Side-chain replacements in a minibinder against Rhizobium heme oxygenase

The target is heme oxygenase from an unclassified Rhizobium, possibly a single domain of it.

Target sequence: MFGSISSYEKYLTATLASRVELEAILEASQIDALVPNWTRRKIVPQLLEDVRDLGGNNVMSPAVVNASVSMPAILGTLYVVEGSGLGAGILINRAAKLGLSGSLGARHLAQQVYNLRSWRTILNIIETTWIDDEDCCNQAAIAAFGVFESNYRRLFGNAG

Starting minibinder: MNAEDFLAFIIGAGSASSNKELIKRIRRALKEFPVSKEDKKEIFKELKEIYPDLKEEIDELEKEFLGDD

Structure prediction before any mutation:
């Protein structure tokens, strides 16, 4: 994994596209009222800097989010967004073999490693926030995973 | 799909999952993407290094996809 800068650039592009969409959904729903220090937890700013480090331009479709989502959908989306960082400690070590770090090309990974210090706090928010629609929460989580899968399939599945 | 790109897909798309959900995602991806036998061997080797707590589940998955070929 991350055997070349080209492979890392595909990963970075797919991750950026996914996080732009999902963080926009959460921010349109005022996630900062639910999650303390959300501004310090989000990683889109770090991903943009990482793209610049690799000499790329930030050419991506803007996320279009016109309305807030329900609390169940927020929780399902948040679970996937925050949980996607659980492998960051492994990924940052693999990026280091390419000469990348939390100060060059892998800032988002360093941020995700730091965010894991409070992963239990995120789980507690999700587990203790009352919702009346578990189905909606599950569907939102499935949809959020689908955003990641769609972007990764687009960047890696068409490599042929 | 080569092993490098497959692993990036799995790690990038699905680290949030419970152990069972992660195994389901790996299985689904192995069925969906054309991956050579040699790349599958590398994938399973790397997955056991990345997820040592899932070694038994990954071994079972390896038998499913490589033990028949």
């Amino acid at each position: 994994m991350f055997g070349s800068i080209s492979s890392y650039e595909k990963y970075l592009t797919a991750t950026l596209a996914s996080r732009v969409e999902l963080e926009a959904i959460l921010e349109a729903s005022q996630i900062d009222a639910l999650v303390p220090n959300w501004t310090r937890r989000k990683i889109v700013p770090q991903l943009l800097e990482d793209v610049r480090d690799l000499g790329g331009n930030n050419v991506m479709s803007p996320a279009v989010v016109n309305a807030s989502v329900s609390m169940p959908a927020i929780l399902g989306t948040l679970y996937v967004v925050e949980g996607s960082g659980l492998g960051a400690g492994i990924l940052i070590n693999r990026a280091a073999k390419l000469g990348l770090s939390g100060s060059l090309g892998a800032r988002h990974l360093a941020q995700q490693v730091y965010n894991l210090r409070s992963w239990r706090t995120i789980l507690n928010i999700i587990e203790t926030t009352w919702i009346d629609d578990e189905d909606c929460c599950n569907q939102a989580a499935i949809a959020a995973f689908g955003v990641f899968e769609s972007n990764y399939r687009r960047l890696f599945g068409n490599a042929g | 799909m080569n092993a490098e790109d497959f692993l990036a897909f799995i790690i990038g798309a699905g680290s949030a999952s419970s152990n069972k959900e992660l195994i389901k995602r790996i299985r689904r991806a192995l069925k969906e993407f054309p991956v050579s036998k040699e790349d599958k061997k590398e994938i399973f080797k790397e997955l056991k290094e990345i997820y040592p707590d899932l070694k038994e589940e990954i071994d079972e998955l390896e038998k499913e996809f490589l033990g028949d070929d």

All structures and changes in binding described here are computed predictions, not laboratory measurements.

The first trial puts glutamate in place of Ala16, methionine in place of Arg25 and tryptophan in place of Glu46 on the binder, and is likely a setback. Ala16 lies in a loop against the target's Gly83 and Phe145, where a charged side chain may fit poorly. Arg25 and Glu46 form salt bridges with the target's Glu149 and Arg94, which neutral replacements cannot keep. The variant has no reliable modelled pose, so these explanations are inferences.

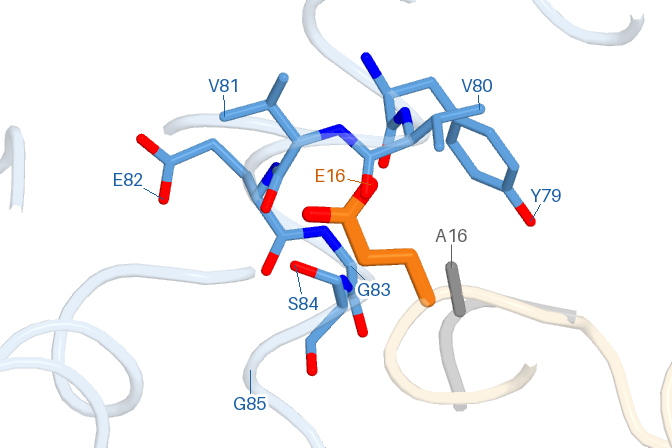
Glutamate in place of Ala16, overlaid on the earlier pose near target Tyr79 and Gly83, with the old side chain gray, the new one orange and the target's residues blue. Each close-up shows one of several predicted models, with close polar atoms joined by dashes; only those that persist from model to model count as bonds in the text.

Engineered into the starting design, leucine in place of Ala13 and valine in place of Ile50 are predicted to leave binding about the same. Ala13 touches the target's Phe148 and Glu149, and Ile50 its Ile90. Both positions stay hydrophobic, one growing and one shrinking, but the pose is too uncertain to show whether the changes cancel or simply matter little.

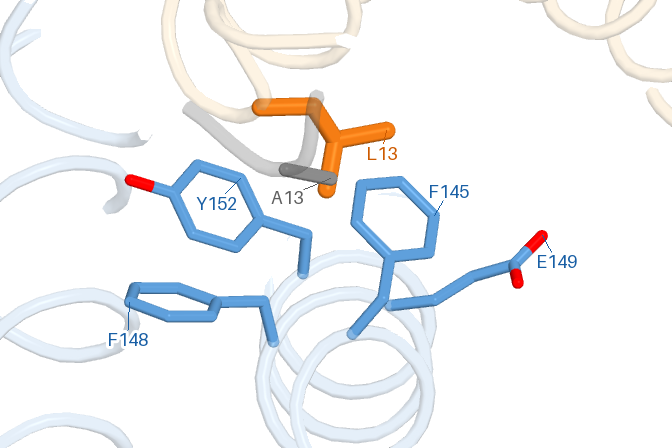
Leucine in place of Ala13, with target Phe145, Phe148, Glu149 and Tyr152.

Next come leucine in place of Asp5, valine in place of Ile11, proline in place of Gly12 and lysine in place of Arg25, which together likely disfavor complex formation. No trustworthy pose emerges. Leucine cannot keep Asp5's salt bridge to the target's Lys10, and proline, lacking a backbone amide hydrogen, may distort the binder's first helix. The other two replacements are chemically mild, though their separate effects are unknown.

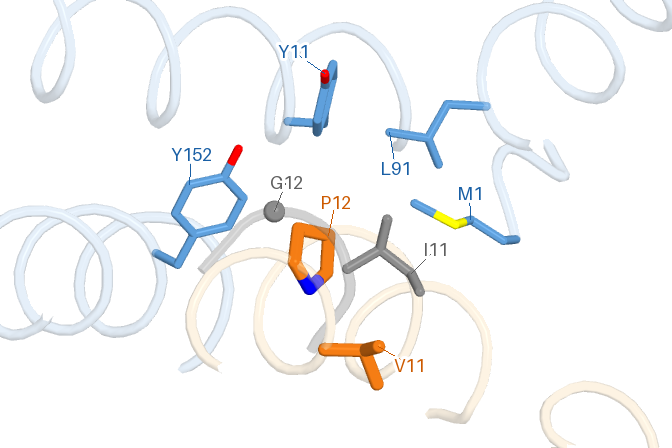
Proline in place of Gly12 and valine in place of Ile11, overlaid on the earlier pose near target Met1, Tyr11, Leu91 and Tyr152.

A variant with phenylalanine in place of the binder's Met1, leucine in place of Asp5 and leucine in place of Ala13 should bind less tightly than the starting design. Met1 and Asp5 both rest on the target's Phe156, so more hydrophobic groups might seem suitable. The variant cannot be placed with confidence, however, and crowding or the loss of Asp5's charge may outweigh any added packing.

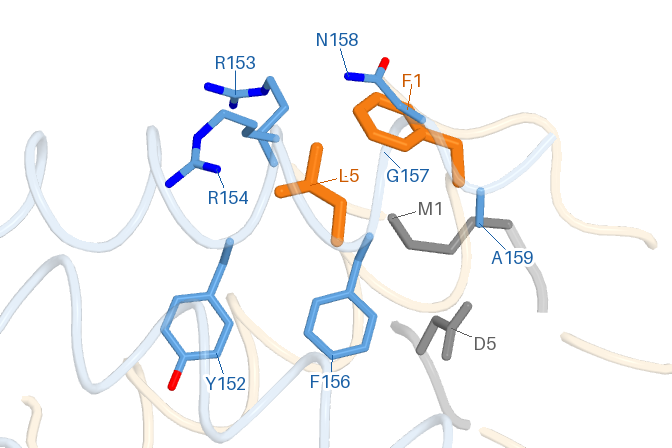
Leucine in place of Asp5 and phenylalanine in place of binder Met1, overlaid on the earlier pose near target Tyr152, Arg153 and Phe156.

With threonine in place of Ser15, isoleucine in place of Ala16, and valine in place of both Glu46 and Glu49, predicted binding is down. The pose is uncertain. Branched side chains may restrict the binder loop that approaches the target's Gly83, and the salt bridge from Glu46 to the target's Arg94 is again forfeited. Glu49 has no lasting target contact to lose.

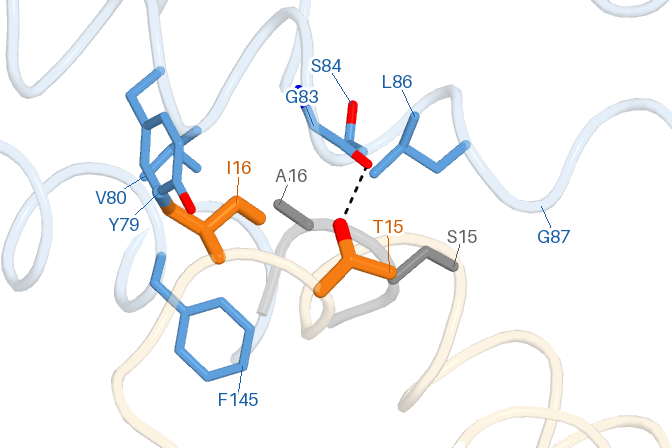
Isoleucine in place of Ala16 and threonine in place of Ser15, with target Tyr79, Gly83, Ser84 and Phe145.

Once the binder has methionine in place of Ile11, methionine in place of Arg25 and tryptophan in place of Glu46, the modelled interaction is undermined. Ile11 sits against the target's Met1 and Leu91, and its replacement is longer and more flexible. No dependable pose is found, but this variant gives up the same salt bridges as the first, suggesting a shared cause.

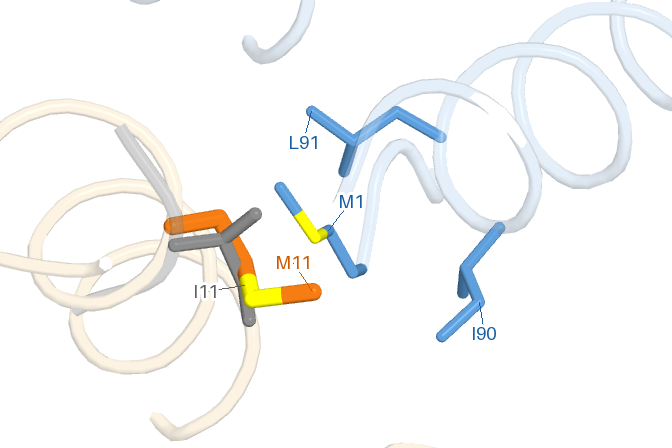
Methionine in place of Ile11, overlaid on the earlier pose near target Met1, Ile90 and Leu91.

Leucine in place of Glu4, valine in place of Asp5 and alanine in place of Phe9 are likely a step backward. The first two remove groups that pair with the target's Ser7 and Lys10, and the third removes a ring lying on its Glu149 and Tyr152. With the pose unresolved, any of these losses could be responsible. The starting design remains the best design so far.

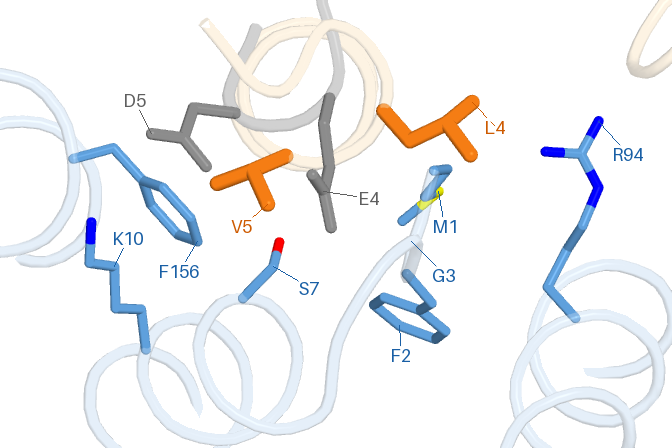
Leucine in place of Glu4 and valine in place of Asp5, overlaid on the earlier pose near target Ser7, Lys10 and Phe156.

Engineered into that design, valine in place of Ala8 and aspartate in place of Gly12 are predicted to tighten binding greatly. Whereas Ala8 touches the target's Phe156, Val8 nestles against its Met1, Phe2 and Tyr11. Gly12 only grazes the surface, but Asp12 packs on the target's Tyr11 and Tyr152 and hydrogen bonds to Thr15 and Tyr152. The binder's Phe9 also gains the target's Phe145 and Phe148, although Ala16 loses its hold on Gly83.

The pair plausibly anchors the first helix, with valine filling a hydrophobic patch and a short carboxylate meeting hydroxyl groups. Both replacements are carried forward.

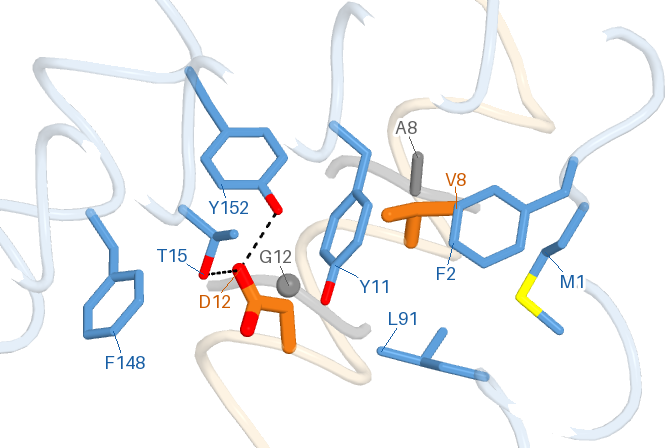
Aspartate in place of Gly12 and valine in place of Ala8, with target Met1, Phe2, Tyr11, Thr15 and Tyr152.

Methionine in place of Arg25 and valine in place of Ile58 likely disfavor complex formation strongly, relative to the new best design so far. Methionine packs on the target's Phe145 as arginine does, and position 58 stays off the interface, so direct contacts do not explain the drop. Elsewhere, binder residues Leu7, Ser17 and Arg28 lose contact with target Met1, Tyr79 and Phe145, respectively, which may reflect a shift in how the binder sits.

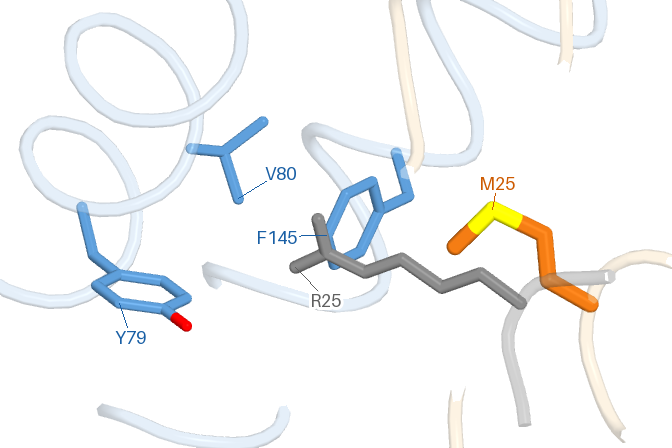
Methionine in place of Arg25, with target Tyr79, Val80 and Phe145.

The variant with alanine in place of both Val8 and Phe9 should bind far less tightly than the best design so far. It has no reliable pose. Val8 covers the target's Met1, Phe2 and Tyr11, while Phe9 lies among its Phe145, Phe148, Glu149 and Tyr152. Methyl groups probably leave both patches underfilled, and keeping Asp12 does not make up for it.

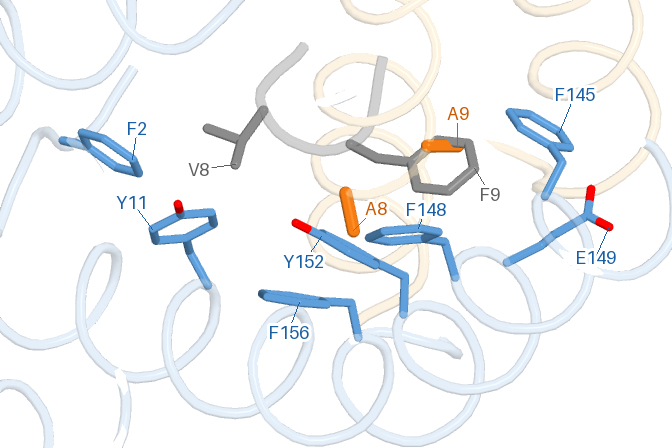
Alanine in place of Phe9 and Val8, overlaid on the earlier pose near target Phe2, Tyr11, Phe145, Phe148 and Tyr152.

With proline in place of the binder's Met1, tyrosine in place of Arg25 and glutamate in place of Ile50, predicted binding is sharply down. No placement is convincing. Proline may lack methionine's reach to the target's Tyr152 and Phe156, tyrosine changes the shape and charge presented to its Phe145, and glutamate brings a charge near its hydrophobic Met1 and Ile90.

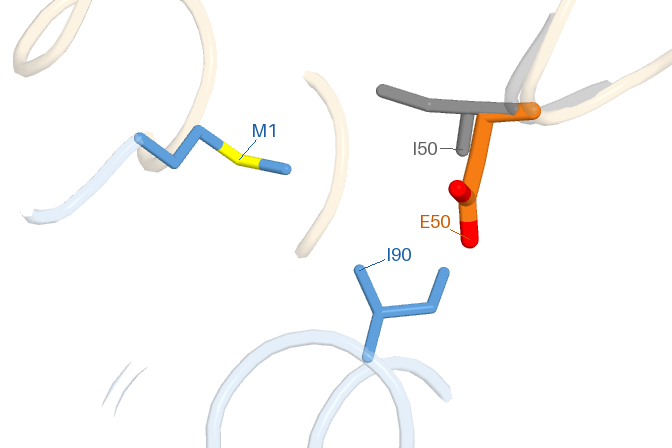
Glutamate in place of Ile50, overlaid on the earlier pose near target Met1 and Ile90.

Once the binder carries asparagine in place of Asp5, arginine in place of Glu21, histidine in place of Arg28 and valine in place of Pro34, the modelled interaction is badly undermined. Arg28 packs on the target's Phe145 and forms a salt bridge with Glu149, whereas the shorter, mostly neutral histidine only brushes them. That is the clearest loss, though it is not tested alone. Asn5 still touches the target's Phe156, the binder's Met1 no longer does, and positions 21 and 34 make no steady contact.

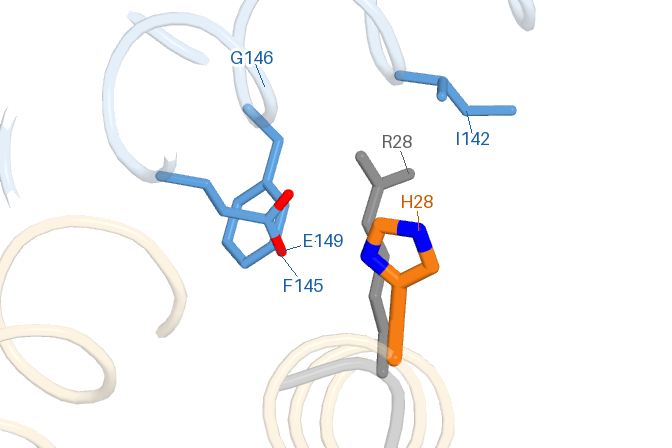
Histidine in place of Arg28, with target Ile142, Phe145, Gly146 and Glu149.

Valine in place of Ile11, serine in place of Ala29 and glutamate in place of Pro34 are likely an improvement. Val11 keeps isoleucine's contacts with the target's Met1, Gly87, Ile90 and Leu91. Ser29 just reaches the target's Phe145 and Glu149, and Glu34 skims its C-terminal tail. These small changes explain little, but the fit adjusts elsewhere: Asp12 gains a salt bridge to the target's Arg19, and Glu32 no longer sits close to the like charge of the target's Glu149. Val11 also appears in the third trial, so the company it keeps seems to matter. All three replacements are carried forward.

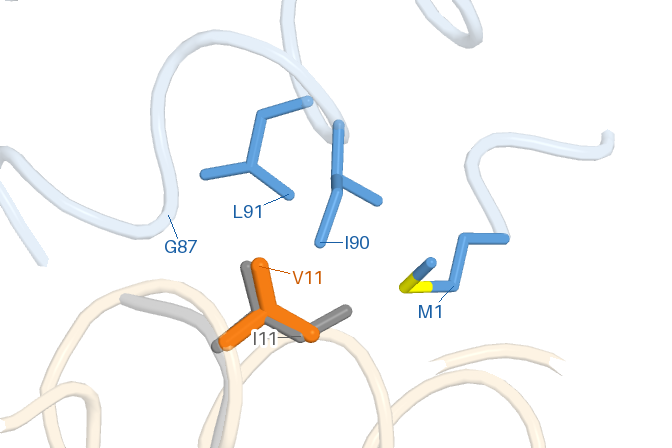
Valine in place of Ile11, with target Met1, Gly87, Ile90 and Leu91.

Engineered into this updated design, phenylalanine in place of Leu7, glutamate in place of Phe9, valine in place of Ser29 and serine in place of Glu32 are predicted to loosen binding severely. The pose becomes uncertain. Glu9 is a natural suspect, since it would put a negative charge among the target's aromatic rings and beside its Glu149. Glu32's salt bridge to the target's Arg153 is also given up, and the larger side chains at 7 and 29 may add crowding.

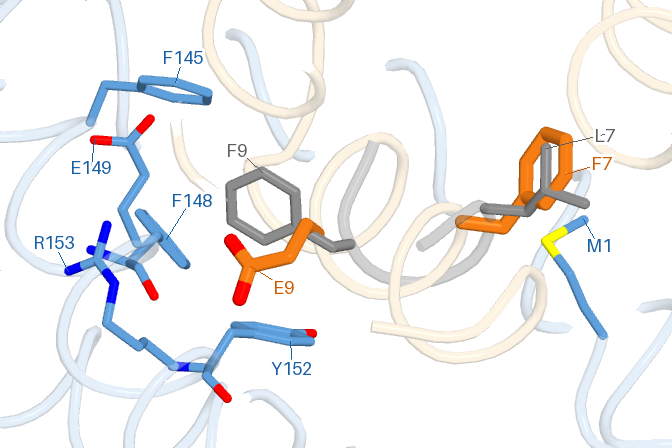
Glutamate in place of Phe9 and phenylalanine in place of Leu7, overlaid on the earlier pose near target Met1, Phe145, Phe148, Glu149 and Tyr152.

Aspartate in place of Glu4, phenylalanine in place of Ser17, methionine in place of Glu21 and asparagine in place of Glu32 likely favor complex formation. Ser17 touches only the target's Trp119, whereas Phe17 spreads across Tyr79, Glu82, Gly83, Leu86, Trp119 and Leu123. Filling this largely hydrophobic pocket is a plausible source of the gain, though no variant isolates it.

Asn32 trades the salt bridge with the target's Arg153 for hydrogen bonds to Glu149 and, through backbone, Arg153, so that bridge appears dispensable. Asp4 hydrogen bonds to the backbone of the target's Met1, and Met21, like the glutamate before it, scarcely touches Tyr79. Asp12 loses the target's Arg19 but gains hydrogen bonding to Ser84. All four replacements enter the best design so far.

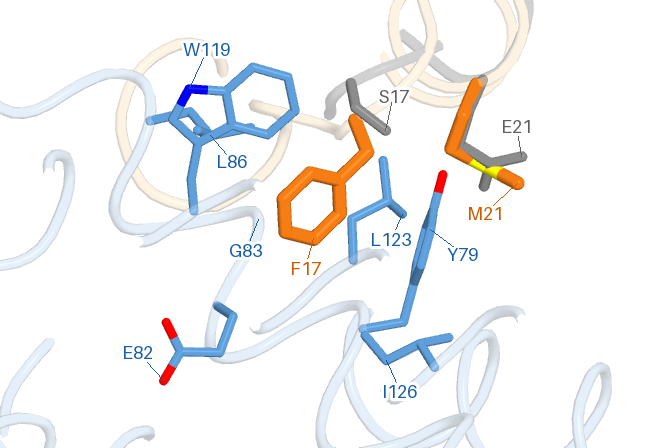
Phenylalanine in place of Ser17 and methionine in place of Glu21, with target Tyr79, Leu86, Trp119 and Leu123.

A variant with tryptophan in place of Asp5, leucine in place of Val8, isoleucine in place of Asp12 and leucine in place of Ser29 should bind much less tightly than the best design so far. It cannot be positioned reliably. Isoleucine cannot reproduce Asp12's side-chain hydrogen bonds to the target's Thr15, Ser84 and Tyr152, and tryptophan displaces the carboxylate at position 5, where Asp5 hydrogen bonds to the target's Ser7. The leucines may also overfill their sites.

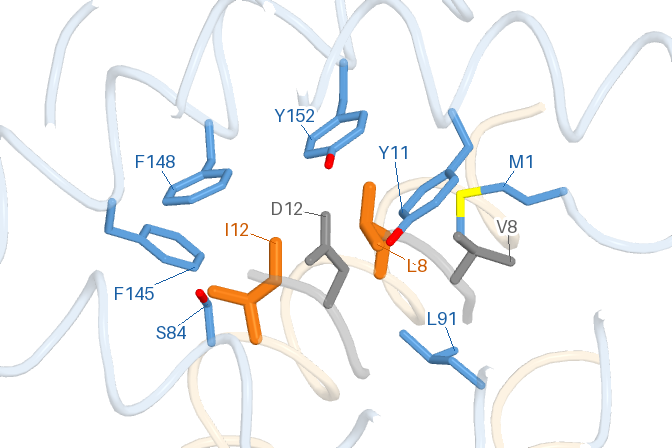
Isoleucine in place of Asp12 and leucine in place of Val8, overlaid on the earlier pose near target Met1, Tyr11, Ser84 and Tyr152.

The best design overall comes from the fifteenth trial, combining Asp4, Val8, Val11, Asp12, Phe17, Met21, Ser29, Asn32 and Glu34. Its interface is modelled with confidence, and it is predicted to bind far better than the starting design.

Final minibinder: MNADDFLVFIVDAGSAFSNKMLIKRIRRSLKNFEVSKEDKKEIFKELKEIYPDLKEEIDELEKEFLGDD

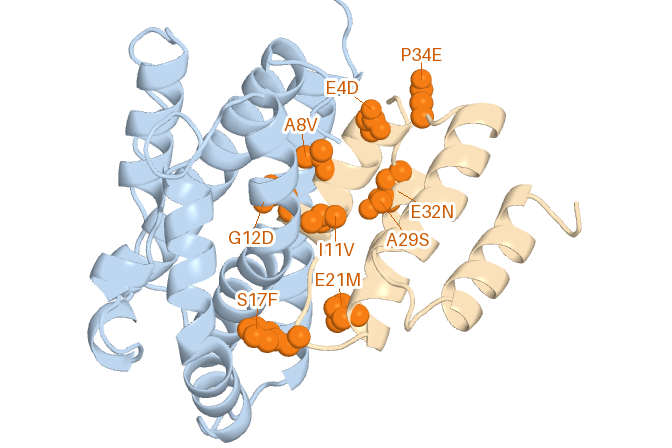
The final complex, with the target pale blue, the binder pale orange and side chains that differ from the start as orange spheres.

For this target, the predictions favor a first helix with compact hydrophobic side chains at binder positions 8 and 11, facing the target's N-terminus and its Ile90 and Leu91, and an aromatic ring at 9 against Phe145, Phe148 and Tyr152. They favor aspartate at 12, within reach of the target's Thr15, Ser84 and Tyr152, and a large hydrophobic ring at 17 in the pocket by Tyr79 and Trp119. On the binder's second helix, they favor arginines at 25 and 28 over the target's Phe145, the latter pairing with Glu149, and accept a neutral hydrogen-bonding group at 32.

The predictions disfavor designs that shrink or charge position 9, put proline or isoleucine at 12, or replace Asp5, Arg25 or Arg28. Because the replacements come in groups, these preferences are inferences, but together they suggest adding hydrophobic bulk only where the target has room and keeping polar groups where it offers partners.